The target is a BPSL0761 family protein from Pseudomonas: MPIRRTIATVATRQFLKSLSRDTRLPVDIQQTAQQLLEQFPTGQDVLTLARRESYLQETVGFSQVFFSLGEGESAEQLQALINADASEV

The starting design is a 68-residue minibinder: MTKKEKNKIIREALKEAKEIAEFISAALGYLLENLDDVDKEEFDKAIENMEKKQEKILEGIKKLKKNQ

Predicted starting complex, target first:
């Protein structure tokens, strides 16, 4: 389901952030996590893409492919992760 | 859990996350340029493979939380 991979993407990014900032970890792990964050989609990137896919599906009938905004509890979980990602500049 | 065991889980998760980031970047580029030419069966299988990598990462995170 697209919502599950959407949530997993933002959750993985939050995990990478925590690794890059954990000074108890080996320095190479911290540096690898930081480098990966430079190429890993942000919560805002994920949100923008999910909105664009929803728009394409509604207007031209494009089959949902990648990300979704979800509904109910899943949408709340996604929004919380995106908010957390945005607040940690 | 030992520090070595924890670091091994983390290093595997980093490897999977790198592959996911590369796949997302490639898939986005392909979708934006080739909306009508996408082989849906092959693309759906590639997405399924990415989801398996995501599941491994989430499982690893869960283990790290339970063994802190």
């Amino acid at each position: 389901m697209p919502i599950r991979r959407t949530i997993a993407t933002v959750a993985t990014r939050q995990f990478l952030k925590s690794l890059s900032r954990d000074t108890r970890l080996p320095v190479d792990i911290q540096q690898t996590a930081q480098q990966l964050l430079e190429q890993f989609p942000t919560g805002q990137d994920v949100l923008t893409l999910a909105r664009r896919e929803s728009y394409l599906q509604e207007t031209v009938g494009f089959s949902q492919v990648f990300f979704s905004l979800g509904e109910g509890e899943s949408a709340e979980q996604l929004q919380a992760l995106i908010n957390a990602d945005a607040s940690e500049v | 859990m030992t520090k070595k065991e924890k670091n091994k889980i983390i290093r595997e998760a980093l490897k999977e996350a790198k592959e996911i980031a590369e796949f997302i970047s490639a898939a986005l580029g392909y979708l934006l340029e080739n909306l009508d030419d996408v082989d849906k069966e092959e693309f759906d299988k590639a997405i399924e493979n990415m989801e398996k990598k995501q599941e491994k990462i989430l499982e690893g995170i869960k283990k790290l939380k339970k063994n802190q």

The binder lays two helices across a largely hydrophobic site. Its first helix runs from the target's Leu19 and Ile29, past Leu36 and Phe40, to a loop carrying Phe62, Phe66 and Phe67. Its second follows the target helix bearing Arg5, Thr9, Thr12 and Phe15. All structures and binding outcomes here are computed predictions, with nothing measured in the lab. Each trial makes substitutions in the working design, the best binder so far.

Trial 1 changes leucine 35 to proline and phenylalanine 43 to leucine, and predicted affinity is higher. In the binder's loop, Pro35 keeps the contact with target Phe62. On the second helix, Leu43 settles against target Phe66, which the old ring only grazed. Binder Ala17 and Leu32 also gain contacts with target Leu16 and Glu53, respectively. A stiffer loop or a better fit at 43 could be responsible, and both substitutions carry forward.

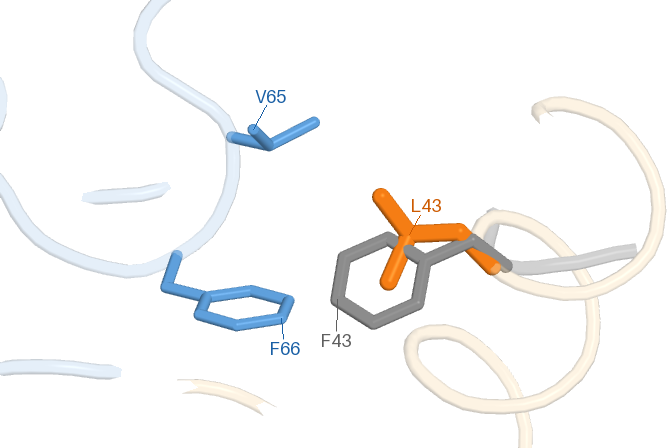
Phenylalanine 43 to leucine beside target Val65 and Phe66, with the old side chain gray, the new one orange and target residues blue. The close-ups each come from a single predicted structure, whose polar contacts are dashed; only those that persist from model to model count as bonds in the text.

Trial 2 changes leucine 43 to isoleucine and isoleucine 47 to glutamate, leaving predicted affinity about the same. Both new side chains reach target Gln64, and Glu47 forms a salt bridge with target Arg5 but gives up Val65. The polar gains may only offset the lost hydrophobic packing, and neither substitution is kept.

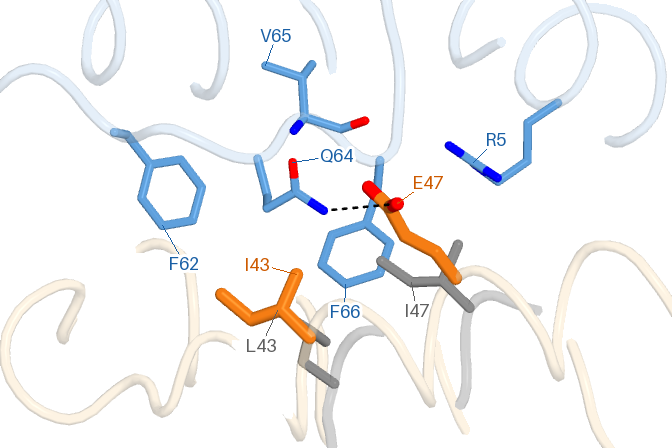
Isoleucine 47 to glutamate and leucine 43 to isoleucine, near target Arg5, Gln64 and Phe66.

Trial 3, isoleucine 20 to glutamine with isoleucine 57 to lysine, is expected to hurt badly. The isoleucines rest on target Phe40 and Thr12, respectively, and without them the binder cannot be placed reliably. Removing a hydrophobic contact from each helix is a plausible cause.

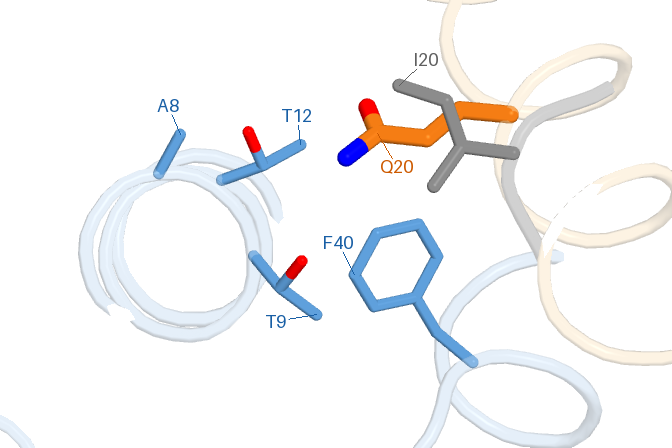
Isoleucine 20 to glutamine, near target Thr9, Thr12 and Phe40.

In trial 4, leucine 28 to tyrosine and methionine 50 to histidine make predicted affinity much lower. Tyr28 retains target Phe66 and Phe67 and adds hydrogen bonds to Glu53 and the Phe67 backbone. His50 trades target Phe67 for Arg5 and Phe66, while binder Gln54 loses its hydrogen bond to the Arg5 backbone. The polar rings may win their contacts by disturbing how the helices sit.

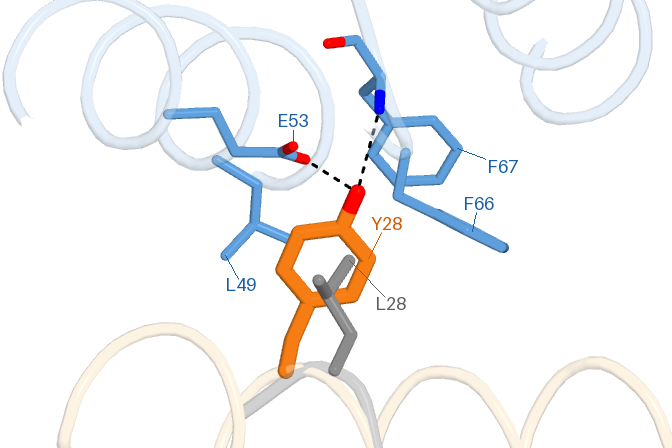
Leucine 28 to tyrosine, among target Leu49, Glu53, Phe66 and Phe67.

Trial 5 changes isoleucine 10 to valine and leucine 14 to phenylalanine, and the modelled interface deteriorates sharply. The shorter Val10 no longer reaches target Leu25. Phe14 keeps the leucine's partners, target Leu19, Thr32, Ala33 and Leu36, and adds Leu16 and Ile29. Those extra contacts could reflect crowding in a pocket that leucine already fills.

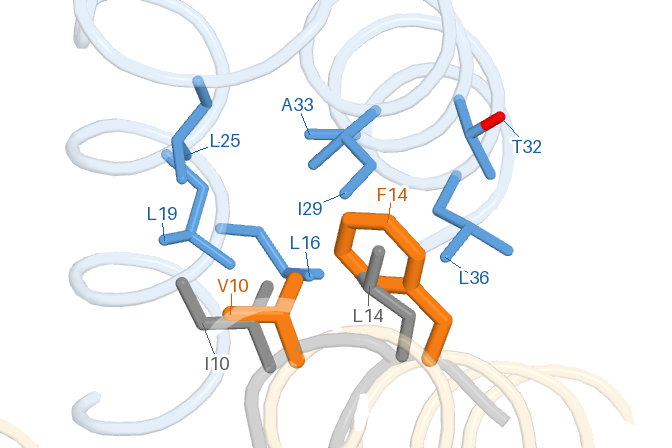
Leucine 14 to phenylalanine and isoleucine 10 to valine, near target Leu19, Leu25, Ile29 and Leu36.

Trial 6 pairs isoleucine 20 to tyrosine with phenylalanine 23 to lysine, and predicted affinity is far lower. Tyr20 stays on target Phe40 and gains a hydrogen bond to Thr9, but Lys23 loses the old ring's hold on target Phe66. Binder Ile24 also parts from target Phe67. Weaker packing on this aromatic loop, or excess bulk at 20, could explain the drop.

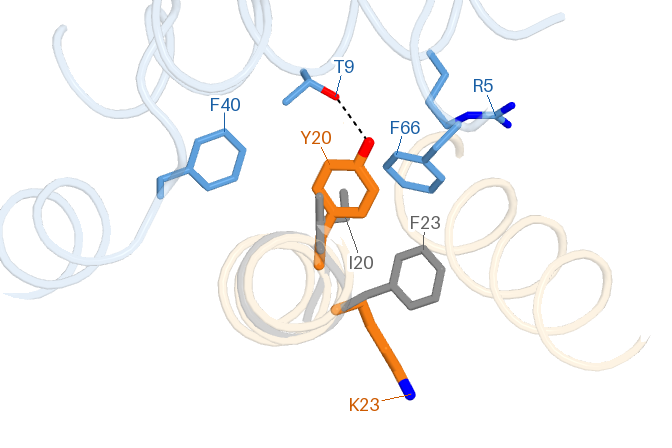
Isoleucine 20 to tyrosine and phenylalanine 23 to lysine, with target Thr9, Phe40 and Phe66.

Trial 7, leucine 14 to asparagine with isoleucine 47 to methionine, is expected to hurt. Asn14 loses target Leu19 and Ala33, and Met47 loses target Val65. A new salt bridge from binder Glu33 to target Arg52 does not compensate, perhaps because burying a polar amide among hydrophobic side chains is costly.

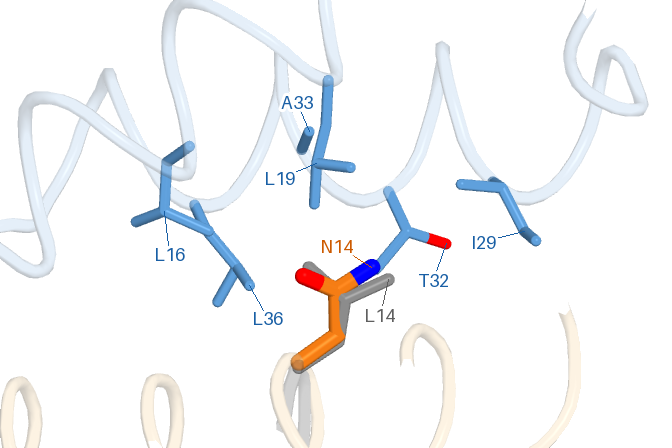
Leucine 14 to asparagine, among target Leu19, Thr32, Ala33 and Leu36.

Trial 8 changes alanine 21 to methionine and leucine 43 to valine, with little effect on predicted affinity. Met21 extends beyond target Phe40 to Leu36 and Gln39, while Val43 holds target Phe66 and adds Gln64. There seems to be room at 21 without a clear reward for filling it, so the working design stands.

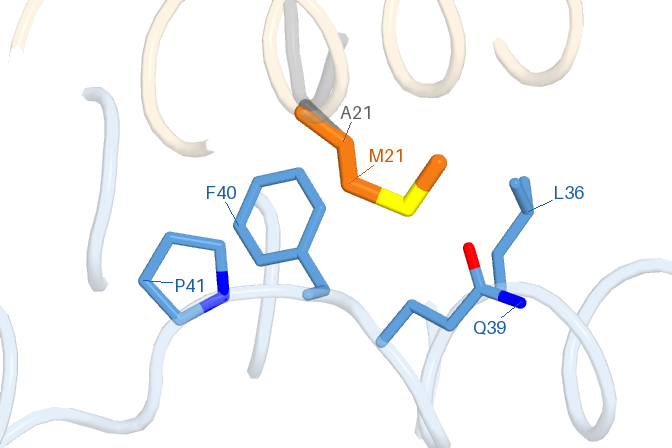
Alanine 21 to methionine, beside target Leu36, Gln39 and Phe40.

With arginine 11 to valine and leucine 64 to lysine in trial 9, the modelled interface deteriorates severely. Arg11 normally forms a salt bridge with target Asp28 and lies along Ile29, while Leu64 meets target Phe15. The variant has no dependable placement, so the loss of these interactions is only a likely explanation.

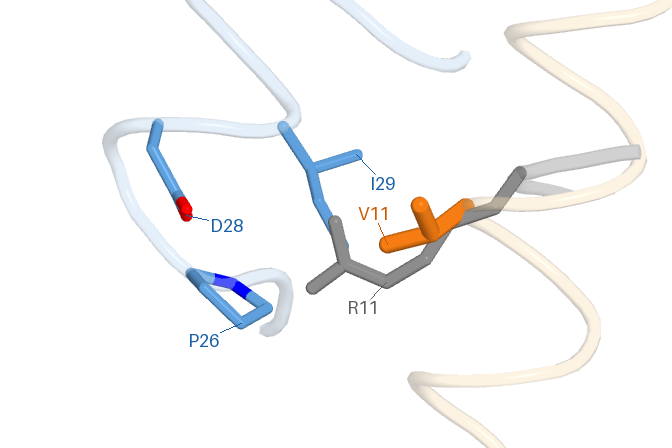
Arginine 11 to valine, near target Pro26, Asp28 and Ile29.

Trial 10 changes methionine 50 to arginine and leucine 64 to tyrosine, and predicted affinity is much lower. Tyr64 keeps target Phe15, adding Leu19 and a hydrogen bond to Asp22. Arg50 leaves target Phe67 and finds no stable partner, and binder Gln54 loses its bond to the backbone of target Arg5. A positive charge may be poorly suited to this spot near Arg5 and the aromatic loop.

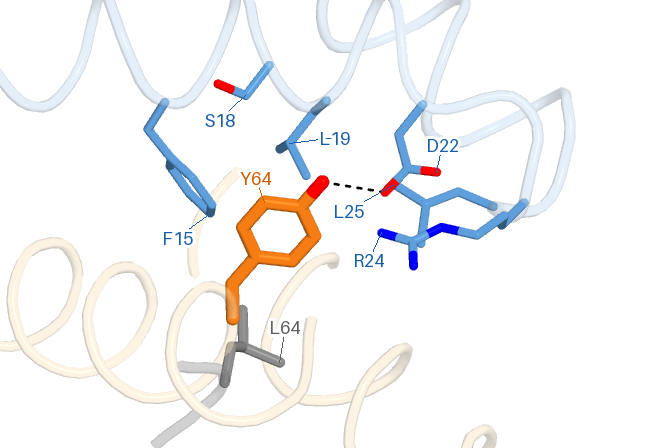
Leucine 64 to tyrosine, near target Phe15, Leu19 and Asp22.

In trial 11, isoleucine 20 to valine and methionine 50 to leucine leave predicted affinity essentially level. Val20 still sits on target Phe40, while Leu50 leaves target Phe67 and just brushes Arg5. Neither is kept, but the result suggests that both positions accept modest aliphatic side chains, and that the methionine's Phe67 contact is dispensable.

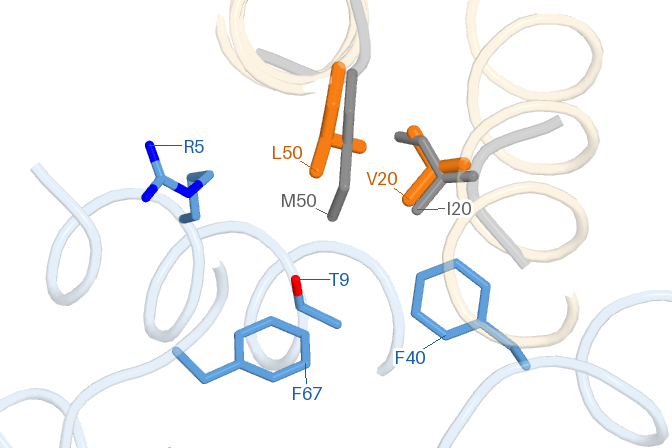
Methionine 50 to leucine and isoleucine 20 to valine, with target Arg5, Phe40 and Phe67.

Trial 12, alanine 17 to phenylalanine with leucine 43 to phenylalanine, is expected to hurt greatly. Position 17 switches from target Leu16 to Thr12 and Phe15, and position 43 from target Phe66 to Gln64. Elsewhere, contacts with target Leu25, Glu53 and the Arg5 backbone disappear. Such scattered losses suggest that added bulk shifts the whole binder.

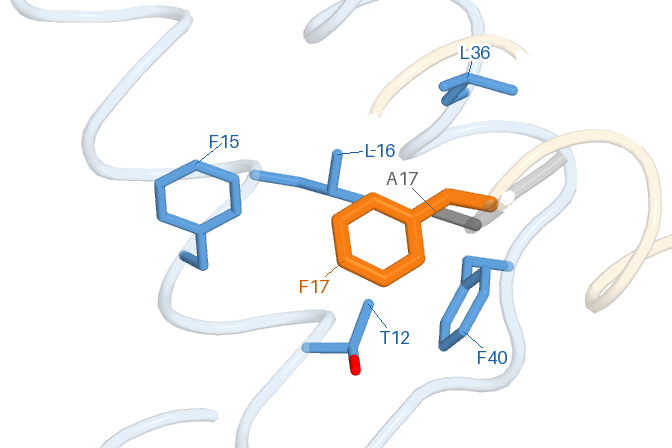
Alanine 17 to phenylalanine, near target Thr12, Phe15 and Leu16.

Trial 13 changes arginine 11 to tyrosine and leucine 64 to proline, and predicted affinity is far lower. No reliable arrangement of the complex emerges. Tyrosine cannot replace the salt bridge to target Asp28, and proline may distort the helix end that meets target Phe15, but their effects cannot be separated.

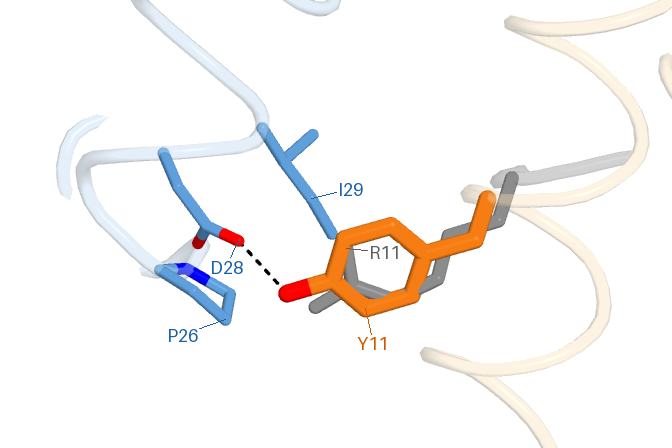
Arginine 11 to tyrosine, beside target Pro26, Asp28 and Ile29.

Trial 14, alanine 17 to serine with leucine 28 to isoleucine, is expected to make little difference. Ser17 preserves the contact with target Leu16, and Ile28 those with target Phe66 and Phe67. Similar sizes apparently give a similar fit, and the working design is unchanged.

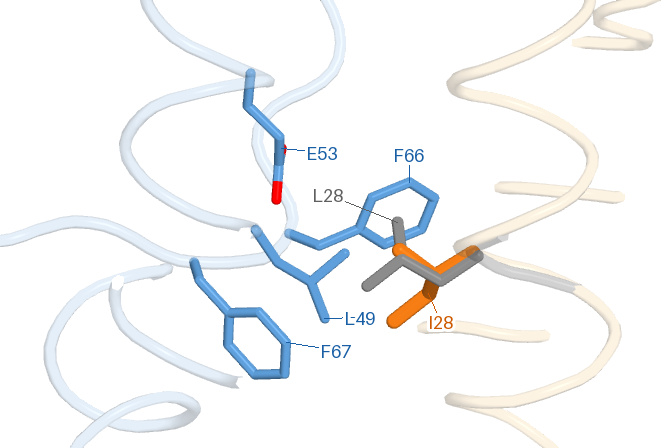
Leucine 28 to isoleucine, among target Leu49, Glu53, Phe66 and Phe67.

In trial 15, isoleucine 24 to methionine and glutamine 54 to asparagine make the modelled interface deteriorate sharply. Met24 keeps target Pro41 and Phe67, though binder Leu28 loses Phe67. Asn54 retains only target Ala8, without the hydrogen bonds to Thr9 and the Arg5 backbone. Asparagine carries the same amide on a chain one carbon shorter, probably too short to reach them.

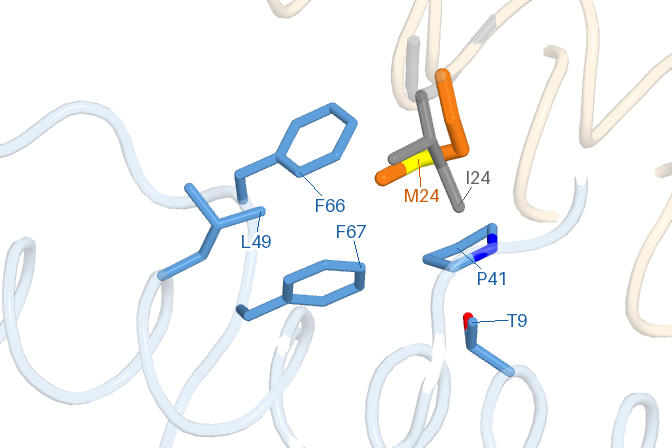
Isoleucine 24 to methionine, near target Pro41, Phe66 and Phe67.

Trial 16 changes alanine 27 to phenylalanine and lysine 40 to proline, and the modelled interface improves. Neither position touches the target consistently, before or after, and binder Ala17 loosens from target Leu16, so the contacts do not explain the gain. Phe27 might pack within the binder, or Pro40 might steady the start of its second helix. Both join the working design.

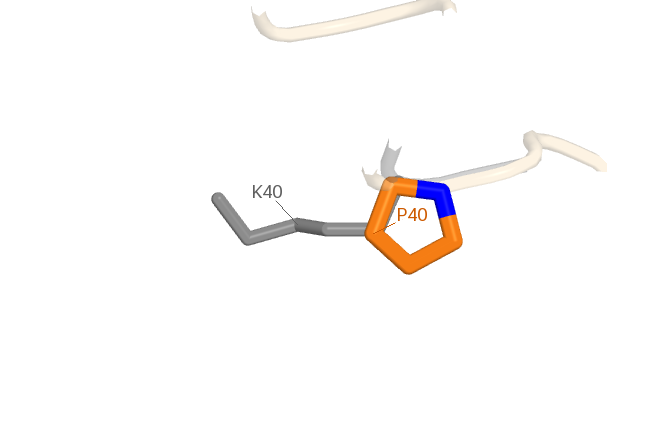
Lysine 40 to proline, with no target residue close enough to be drawn.

Trial 17 changes alanine 17 to glutamate and glutamate 55 to glutamine, and predicted affinity holds about steady. Where alanine only skims the surface, Glu17 lies against target Thr12, Leu16 and Phe40 and forms a hydrogen bond to Thr12. Gln55 gives up a salt bridge to target Arg4. Gain and loss may cancel, and neither substitution is adopted.

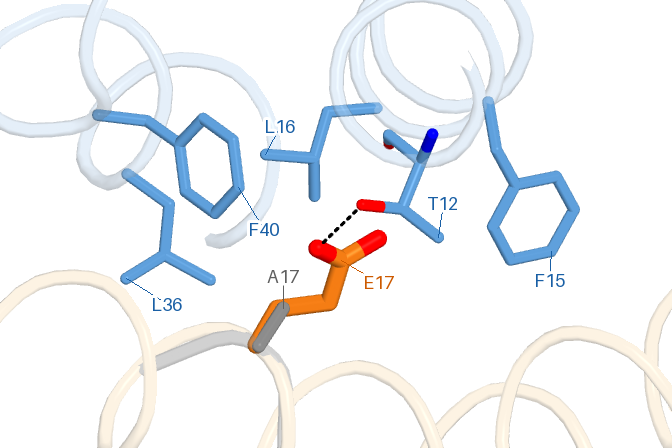
Alanine 17 to glutamate, among target Thr12, Leu16 and Phe40.

In trial 18, lysine 3 to glutamate and isoleucine 10 to valine leave predicted affinity about the same, and are not kept. Glu3 grazes target Arg24, where lysine has no lasting contact, and Val10 again loses target Leu25. That this loss is tolerated points to binder Phe14 as the likelier problem in trial 5.

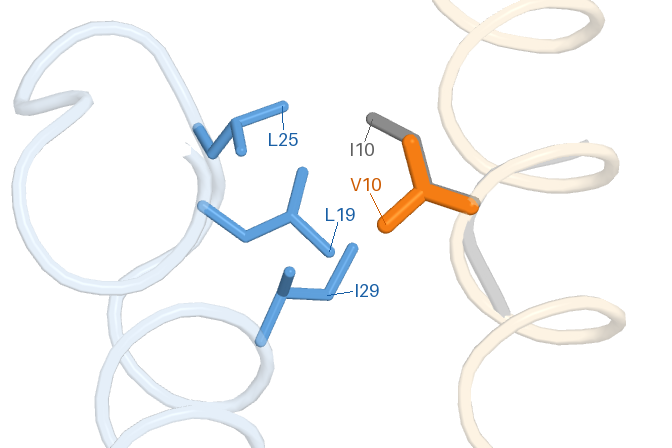
Isoleucine 10 to valine, beside target Leu19, Leu25 and Ile29.

The best design overall comes from trial 16, combining alanine 27 to phenylalanine, leucine 35 to proline, lysine 40 to proline and phenylalanine 43 to leucine. Its interface is modelled with confidence, and its predicted affinity is far higher than the starting design's.

Its sequence is: MTKKEKNKIIREALKEAKEIAEFISAFLGYLLENPDDVDPEELDKAIENMEKKQEKILEGIKKLKKNQ

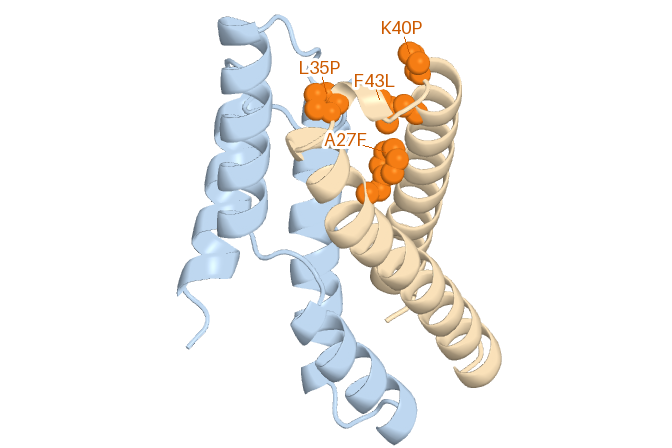
The final complex, with the target pale blue, the binder pale orange and side chains that differ from the start as orange spheres.

For this target, the predictions favor a closely fitted hydrophobic face with a few polar anchors, although paired substitutions leave each position's role an inference. On the binder's first helix, that means leucine at 14 against target Leu19, isoleucine or valine at 20 on target Phe40, and Phe23, Ile24 and leucine or isoleucine at 28 on the target's aromatic loop. On the second, it means an aliphatic residue at 43, methionine or leucine at 50, and Ile57, Ile61 and Leu64 along target Thr12 and Phe15. The favored anchors are Arg11, paired with target Asp28, and Gln54, reaching target Thr9 and the Arg5 backbone. Binder Phe27, Pro35 and Pro40 also belong to the favored design, possibly by supporting its fold.

The predictions disfavor variants with rings at binder positions 14, 17, 20, 28 or 43, with polar or charged replacements at 14, 20, 23, 50, 57 or 64, or with a shorter amide at 54. Extra contacts alone are a poor guide, since several variants gain them while their predicted affinity falls.